The target is an antibiotic biosynthesis monooxygenase from Alphaproteobacteria.

Target sequence: MSDSTTLEDISPYLVLGQADDGGQPIVETARVLHDLIVTFPPHGHYSVRTVEDECGPAVHCAFERKIDADRLAAAVGAIEIARYESYRSERAFYLDDKVVRNIRRTLERRRSVAN

The site combines a largely hydrophobic helical surface with an exposed strand edge, bordered by charged side chains. The binder is a 77-residue, mostly helical minibinder.

Starting design: SIEEELAELSEEELLEIIEELEEEYGEEISIFMELLEEIKKSGIKFQAPDSFSAEDEGDQVVALLSLIYDQIRRKRQ

This is the structural model for those sequences.
């Protein structure tokens, strides 16, 4: 058990990124991840840390609130794996009506002009 | 399906949707897309919590931006 503190104790929701063959340096990507996270400010505490373990370099994005972790997971394509594709297919009917209406208005405007 | 409708759009039309989202939600949309591109190009694979829930309007906008990015990338091949 870790004696050090406590960011993980107060930020239990983790989005994990792991570098593999052909990946860019994890430190550079961790910096970009931090900047991306603050573009839509988290509701709670968060941290972005680089870690090296036997699987190779990794970045840990830890969040106090699950909603913040889920937001990042959706953004970075933690879902580009089978889970994202399944979620995208089912979640299409759960998107907020306001967002759907904006897309629909754009498509209708496009079709109207083409006619 | 939104995904099928996005796939029918040209890159220019997808960029127009991004501009409309920017008008509604602020310039953070464009900054987010640029940062997202860098992360996706990194090749780093991400894992999320076991359950996923898009309960916030911001979460749904972020998911839409990811779908739009995927379509633009496919068109730029």
């Amino acid at each position: 058990m870790s004696d050090s503190t406590t960011l993980e104790d107060i930020s239990p929701y983790l989005v994990l990124g792991q570098a593999d063959d052909g990946g860019q340096p994890i430190v550079e990507t961790a910096r970009v991840l931090h900047d991306l996270i603050v573009t839509f400010p988290p509701h709670g505490h968060y941290s972005v840390r680089t870690v090296e373990d036997e699987c190779g370099p990794a970045v840990h994005c830890a969040f106090e609130r699950k909603i913040d972790a889920d937001r990042l997971a959706a953004a970075v394509g933690a879902i580009e794996i089978a889970r994202y594709e399944s979620y995208r297919s089912e979640r299409a009917f759960y998107l907020d009506d306001k967002v759907v209406r904006n897309i629909r208005r754009t498509l209708e405007r496009r079709r109207s002009v083409a006619n | 399906s939104i995904e099928e409708e996005l796939a029918e759009l040209s890159e220019e039309e997808l960029l127009e949707i991004i501009e409309e989202l920017e008008e509604e939600y602020g310039e953070e949309i464009s900054i987010f897309m640029e940062l997202l591109e860098e992360i996706k190009k990194s090749g780093i694979k991400f894992q999320a919590p076991d359950s996923f829930s898009a309960e916030d309007e911001g979460d749904q906008v972020v998911a839409l931006l990811s779908l739009i990015y995927d379509q633009i990338r496919r068109k730029r091949q």

At the start, the binder's third helix lies across target V32, L36 and F40, its short strand pairs with target L16 and Q18, and its fourth helix meets target R71. All structures and binding outcomes here are a model's predictions, not measurements. Each candidate is compared with the current lead, initially the starting design, and every mutation is in the binder.

## D50→S

Binder D50 sits in a loop and only grazes target R83. The predicted effect of D50→S is to lower affinity, so the lead stands. Serine makes marginal contact with target Y13 and L14 instead. Losing a negative charge near R83 may be the cost, though such faint contacts cannot settle it.

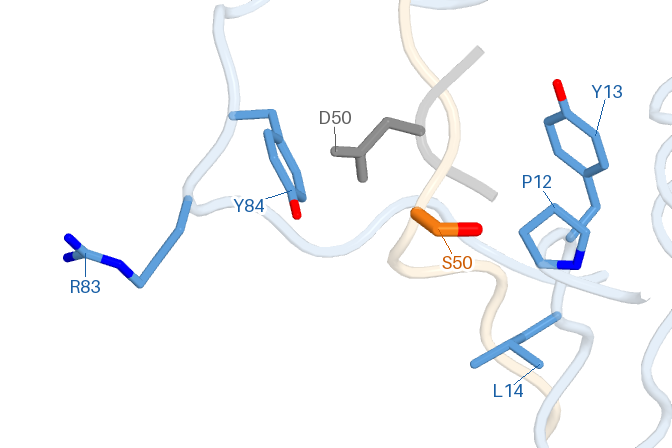
D50→S, with the old side chain in gray, the new one in orange, and target residues including Y13, L14 and R83 in blue. In every panel, a dashed line is a polar contact in that particular model; the text counts only contacts that most of the models share.

## L36→F

Binder L36, in the third helix, rests against the target's own L36. Given L36→F, modelled binding drops sharply, and leucine stays. The candidate has no reliable bound arrangement, so its contacts are unknown. A rigid ring may be too bulky for this space between helices.

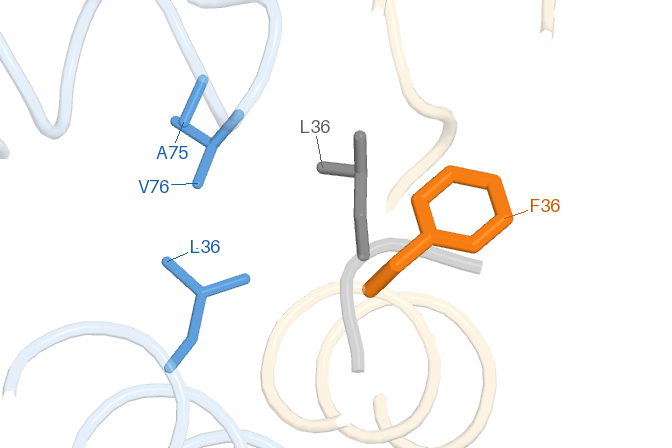
L36→F, laid onto the earlier design's pose, beside target L36, A75 and V76.

## Q47→Y

Binder Q47 lies in the strand and shares a backbone hydrogen bond with target L16. With Q47→Y, predicted binding improves, and this candidate becomes the current lead.

Tyrosine keeps the backbone bond and adds packing against target I79, V99 and I103. The binder shifts, and its F46 and A48 form backbone bonds with target I79, while its E5, L9 and E13 give up packing on target L107 and R110. The ring probably anchors the strand in a hydrophobic patch that glutamine leaves unused, which appears to outweigh those losses.

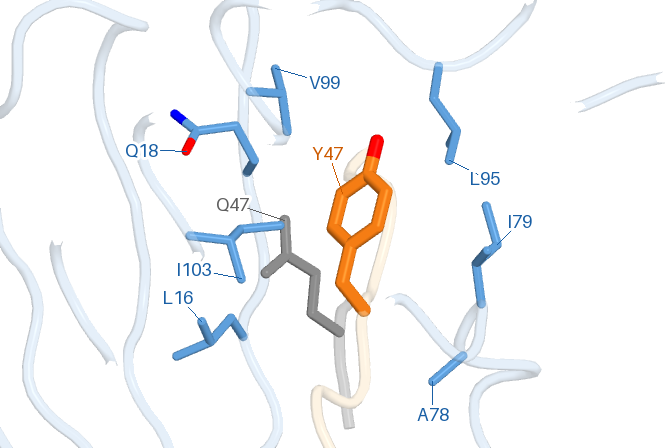
Q47→Y, with the old binder laid onto the new pose, among target L16, I79, V99 and I103.

## F46→D

Binder F46, also in the strand, nestles among target G17, L33, V76 and A78 and bonds to the I79 backbone. Against this target, F46→D makes for a far worse predicted binder and is set aside. No dependable pose emerges. The likely problem is losing a large hydrophobic ring, compounded by placing a charge in nonpolar surroundings.

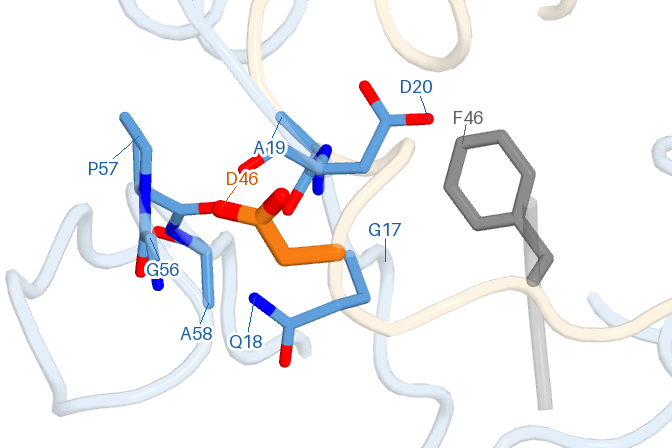
F46→D, laid onto the earlier design's pose, with target G17, Q18, A19 and D20.

## L35→F

In the third helix, binder L35 contacts target V32, D35 and L36. L35→F is predicted to lower affinity greatly, leaving the lead unchanged. The ring keeps target D35 and L36 but trades V32 for T39 and F40, and binder L36 and I39 both lose contact with target L36. The extra bulk seems to disturb the fit of neighboring side chains along the helix.

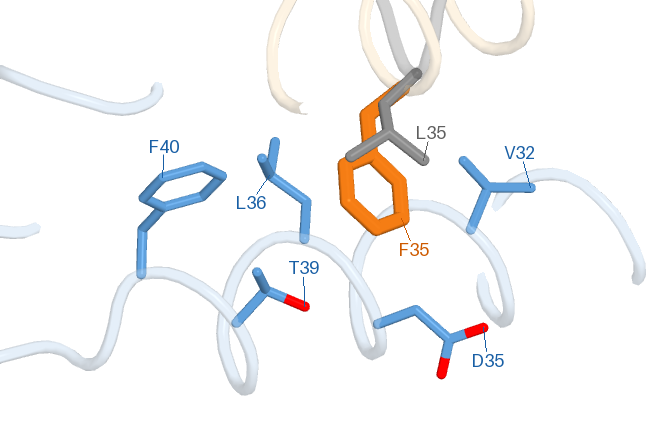
L35→F, with the old binder laid onto the new pose, against target V32, D35, L36, T39 and F40.

## F46→V

F46→V puts a small, branched hydrophobe in place of the binder ring that touches target G17, L33, V76 and A78. Computed binding falls steeply, and the mutation is not kept. Valine reaches only target V76, and the backbone bond to I79 disappears. As the pose shifts, binder Y47 also loses target I79, and binder I44 loses target Q24 and I26. This suggests that F46 helps seat the whole strand and its adjoining loop.

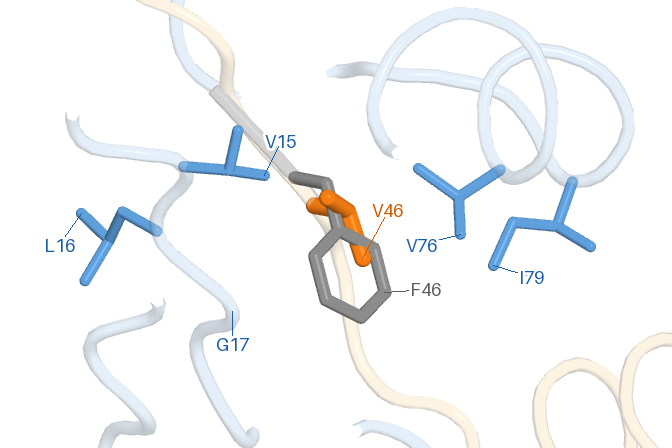
F46→V, with the old binder laid onto the new pose, near target G17, V76 and I79.

## F32→L

Binder F32, in the third helix, covers target L36, T39 and F40. With F32→L, predicted binding worsens, so phenylalanine remains. Leucine holds target T39 and F40 but misses L36, and binder E28 loses its contacts with target T39 and F40. New contacts farther along the helix apparently do not make up for the ring's broader coverage.

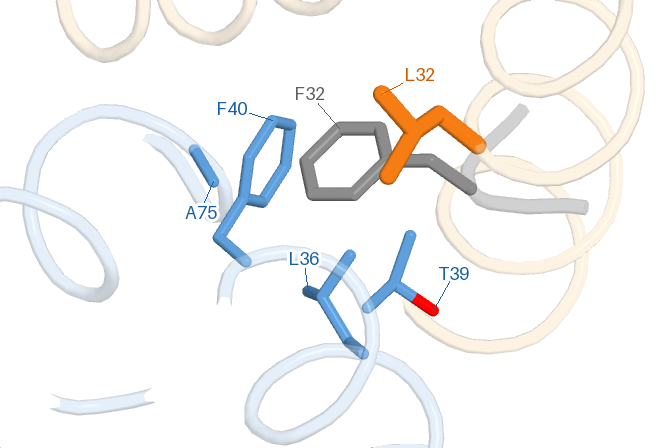
F32→L beside target L36, T39, F40 and A75.

## Y47→K

The lead's Y47 lies against target I79, V99 and I103 while pairing with the L16 backbone. Y47→K makes for a worse binder in the model and is not adopted. Lysine keeps only the backbone bond, the pose moves, and binder F46 loses its bond to target I79. Like glutamine, lysine is flexible and has a polar tip, probably a poor match for this hydrophobic patch.

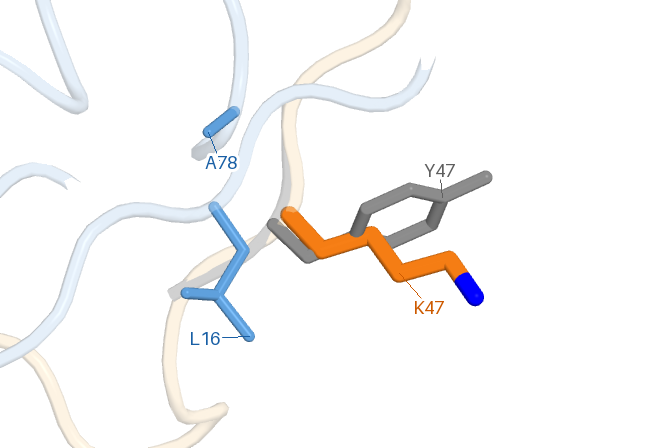
Y47→K, with the old binder laid onto the new pose, near target L16 and A78.

## F46→L

F46→L substitutes a medium-sized aliphatic side chain where the binder meets target G17, L33, V76 and A78. The mutation greatly lowers expected affinity, and the lead keeps F46. The candidate cannot be placed on the target with confidence. Taken with aspartate and valine, it implies that this position needs the size and flat shape of the ring as well as its hydrophobicity.

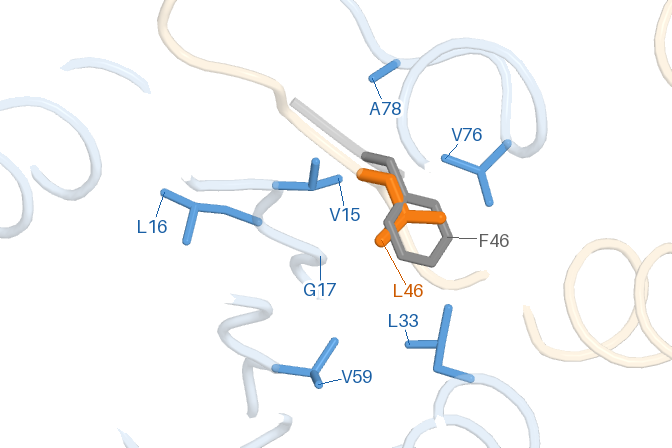
F46→L, laid onto the earlier design's pose, among target G17, L33, V59, V76 and A78.

## G58→I

Binder G58, in the fourth helix, has only glancing contact with target R71. Given G58→I, predicted binding rises, and the current lead now carries Y47 and I58. Isoleucine packs against target F40 and R71. Elsewhere, binder I39 gains target T29, while binder L36 loosens from target L36. The benefit could come from the added packing or from replacing glycine, whose flexibility tends to destabilize helices.

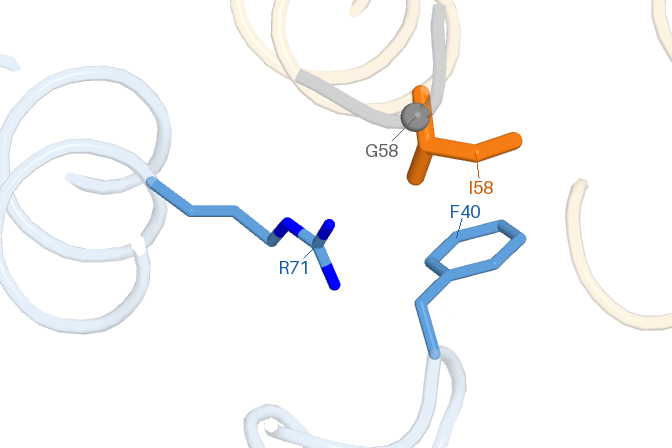
G58→I next to target F40 and R71.

## Y47→K alongside I58

In this lead, binder Y47 contacts target I79, I81, V99 and I103 and retains its backbone bond to L16. With Y47→K, computed binding worsens severely, so tyrosine stays. Again only the backbone bond survives and the pose shifts, this time pulling binder I39, S42 and I44 off target T29, P25 and Q24, respectively. Having I58 does not appear to compensate for losing the aromatic anchor.

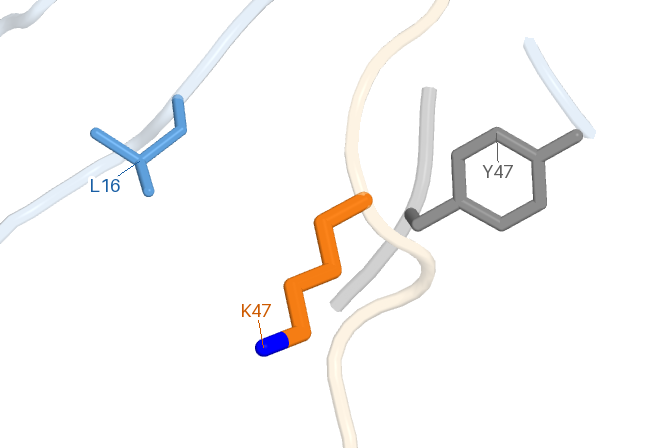
Y47→K, with the old binder laid onto the new pose, beside target L16.

## L36→M

Binder L36 now only brushes target L36, A75 and V76. L36→M makes for an essentially unchanged predicted binder, and the lead keeps leucine. Methionine settles against target A75, while binder I31 and D56 pick up target T39 and I67, respectively. A flexible chain plausibly adapts to a space that phenylalanine cannot, without offering a clear advantage.

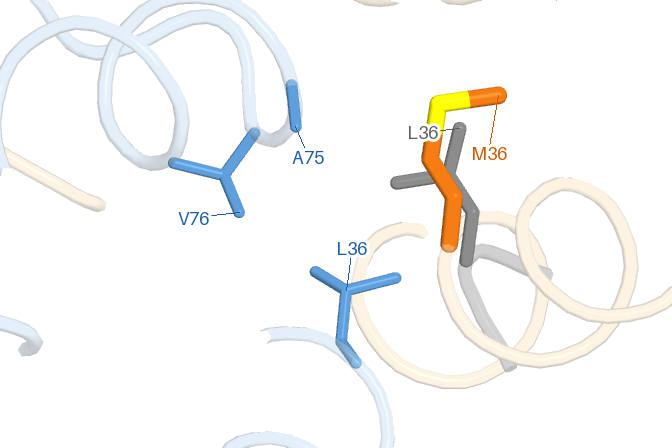
L36→M near target L36, A75 and V76.

## S51→E

Binder S51, in the loop after the strand, makes a backbone hydrogen bond to target K66. S51→E leaves predicted affinity about the same and is not carried forward. Glutamate preserves that bond, touches target E80 and forms a salt bridge with target R83. Surface salt bridges often contribute little because water competes for both charges, and the nearby negative E80 may offset this one.

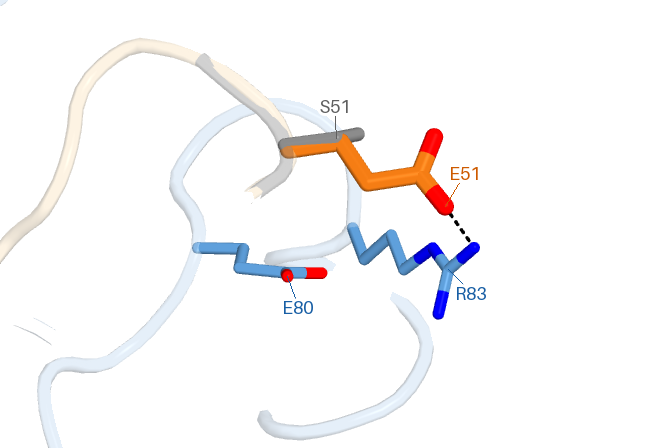
S51→E with target E80 and R83.

## D59→S

Binder D59, in the fourth helix, lies against target R71 and forms a salt bridge with it. Given D59→S, modelled binding rises, and S59 joins Y47 and I58 in the current lead. Serine stays in contact with target R71 and hydrogen bonds to it, while binder D56 gains packing on target I67. Since D56 can also pair with that arginine, a second carboxylate may be redundant, and removing it may ease repulsion within the binder.

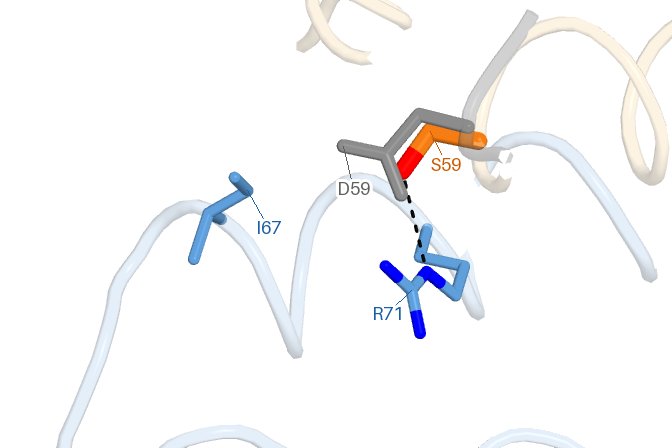
D59→S beside target I67 and R71.

## K45→N

Binder K45 pairs with target Q18 through the strand backbone. With K45→N, predicted binding holds roughly steady, and lysine is retained. Asparagine makes the same bond, while binder Y47 gains target L95 and binder S42 loses target P25. This position probably contributes mainly through its backbone, leaving some freedom in the side chain.

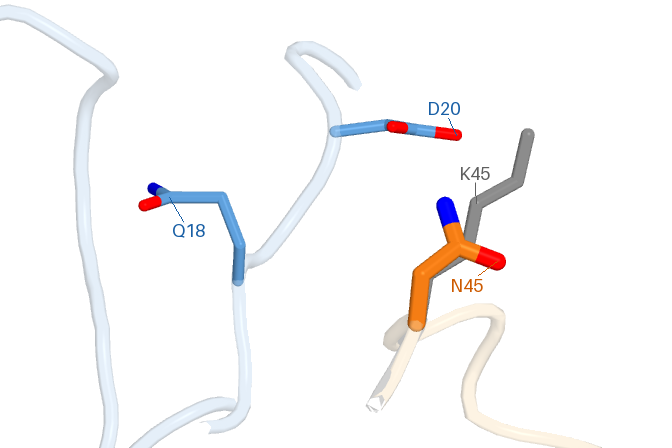
K45→N near target Q18 and D20.

## I58→A

I58→A trims the binder side chain that rests on target F40 and R71. The result is a binder of about equal predicted strength, so the lead keeps I58. Alanine only skims those two residues, yet little seems to be lost. The earlier gain may therefore owe more to replacing a helical glycine than to isoleucine's packing, although S59 is now present and alanine is not compared directly with glycine.

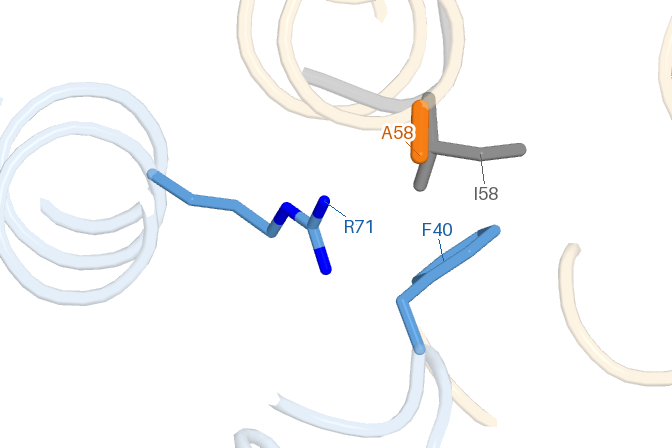
I58→A next to target F40 and R71.

## The resulting design

The best-ranked candidate carries Q47→Y, G58→I and D59→S. It is predicted to bind far better than the starting design, and its interface is modelled with confidence.

Final design: SIEEELAELSEEELLEIIEELEEEYGEEISIFMELLEEIKKSGIKFYAPDSFSAEDEISQVVALLSLIYDQIRRKRQ

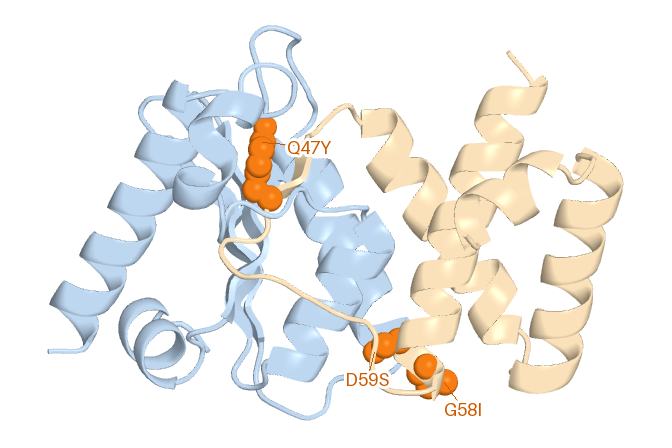
The whole final complex, with the target in pale blue, the binder in pale orange, and side chains that differ from the start as orange spheres.

The predictions favor a binder whose short strand and adjoining loop make backbone bonds to target L16, Q18, I79 and I81, anchored by two aromatic side chains. Binder F46 fits among target G17, L33, V76 and A78, where aspartate, valine and even leucine fare far worse. Binder Y47 covers target I79, I81, V99 and I103, and outranks both glutamine and lysine.

Along the binder's third helix, the preference is for hydrophobic side chains of matched size: phenylalanine at 32, leucine at 35, and leucine or methionine at 36. Shrinking 32 to leucine or enlarging 35 or 36 to phenylalanine is predicted to weaken binding.

Near target F40 and R71, the model favors isoleucine over glycine at binder position 58, with alanine doing about as well as isoleucine, and small, neutral serine over aspartate at 59. Binder positions 45 and 51, which bond through their backbones, tolerate the polar replacements tried. A salt bridge alone is a poor reason to choose a residue here, since predicted binding depends more on keeping the two aromatic anchors and the close fit of the third helix.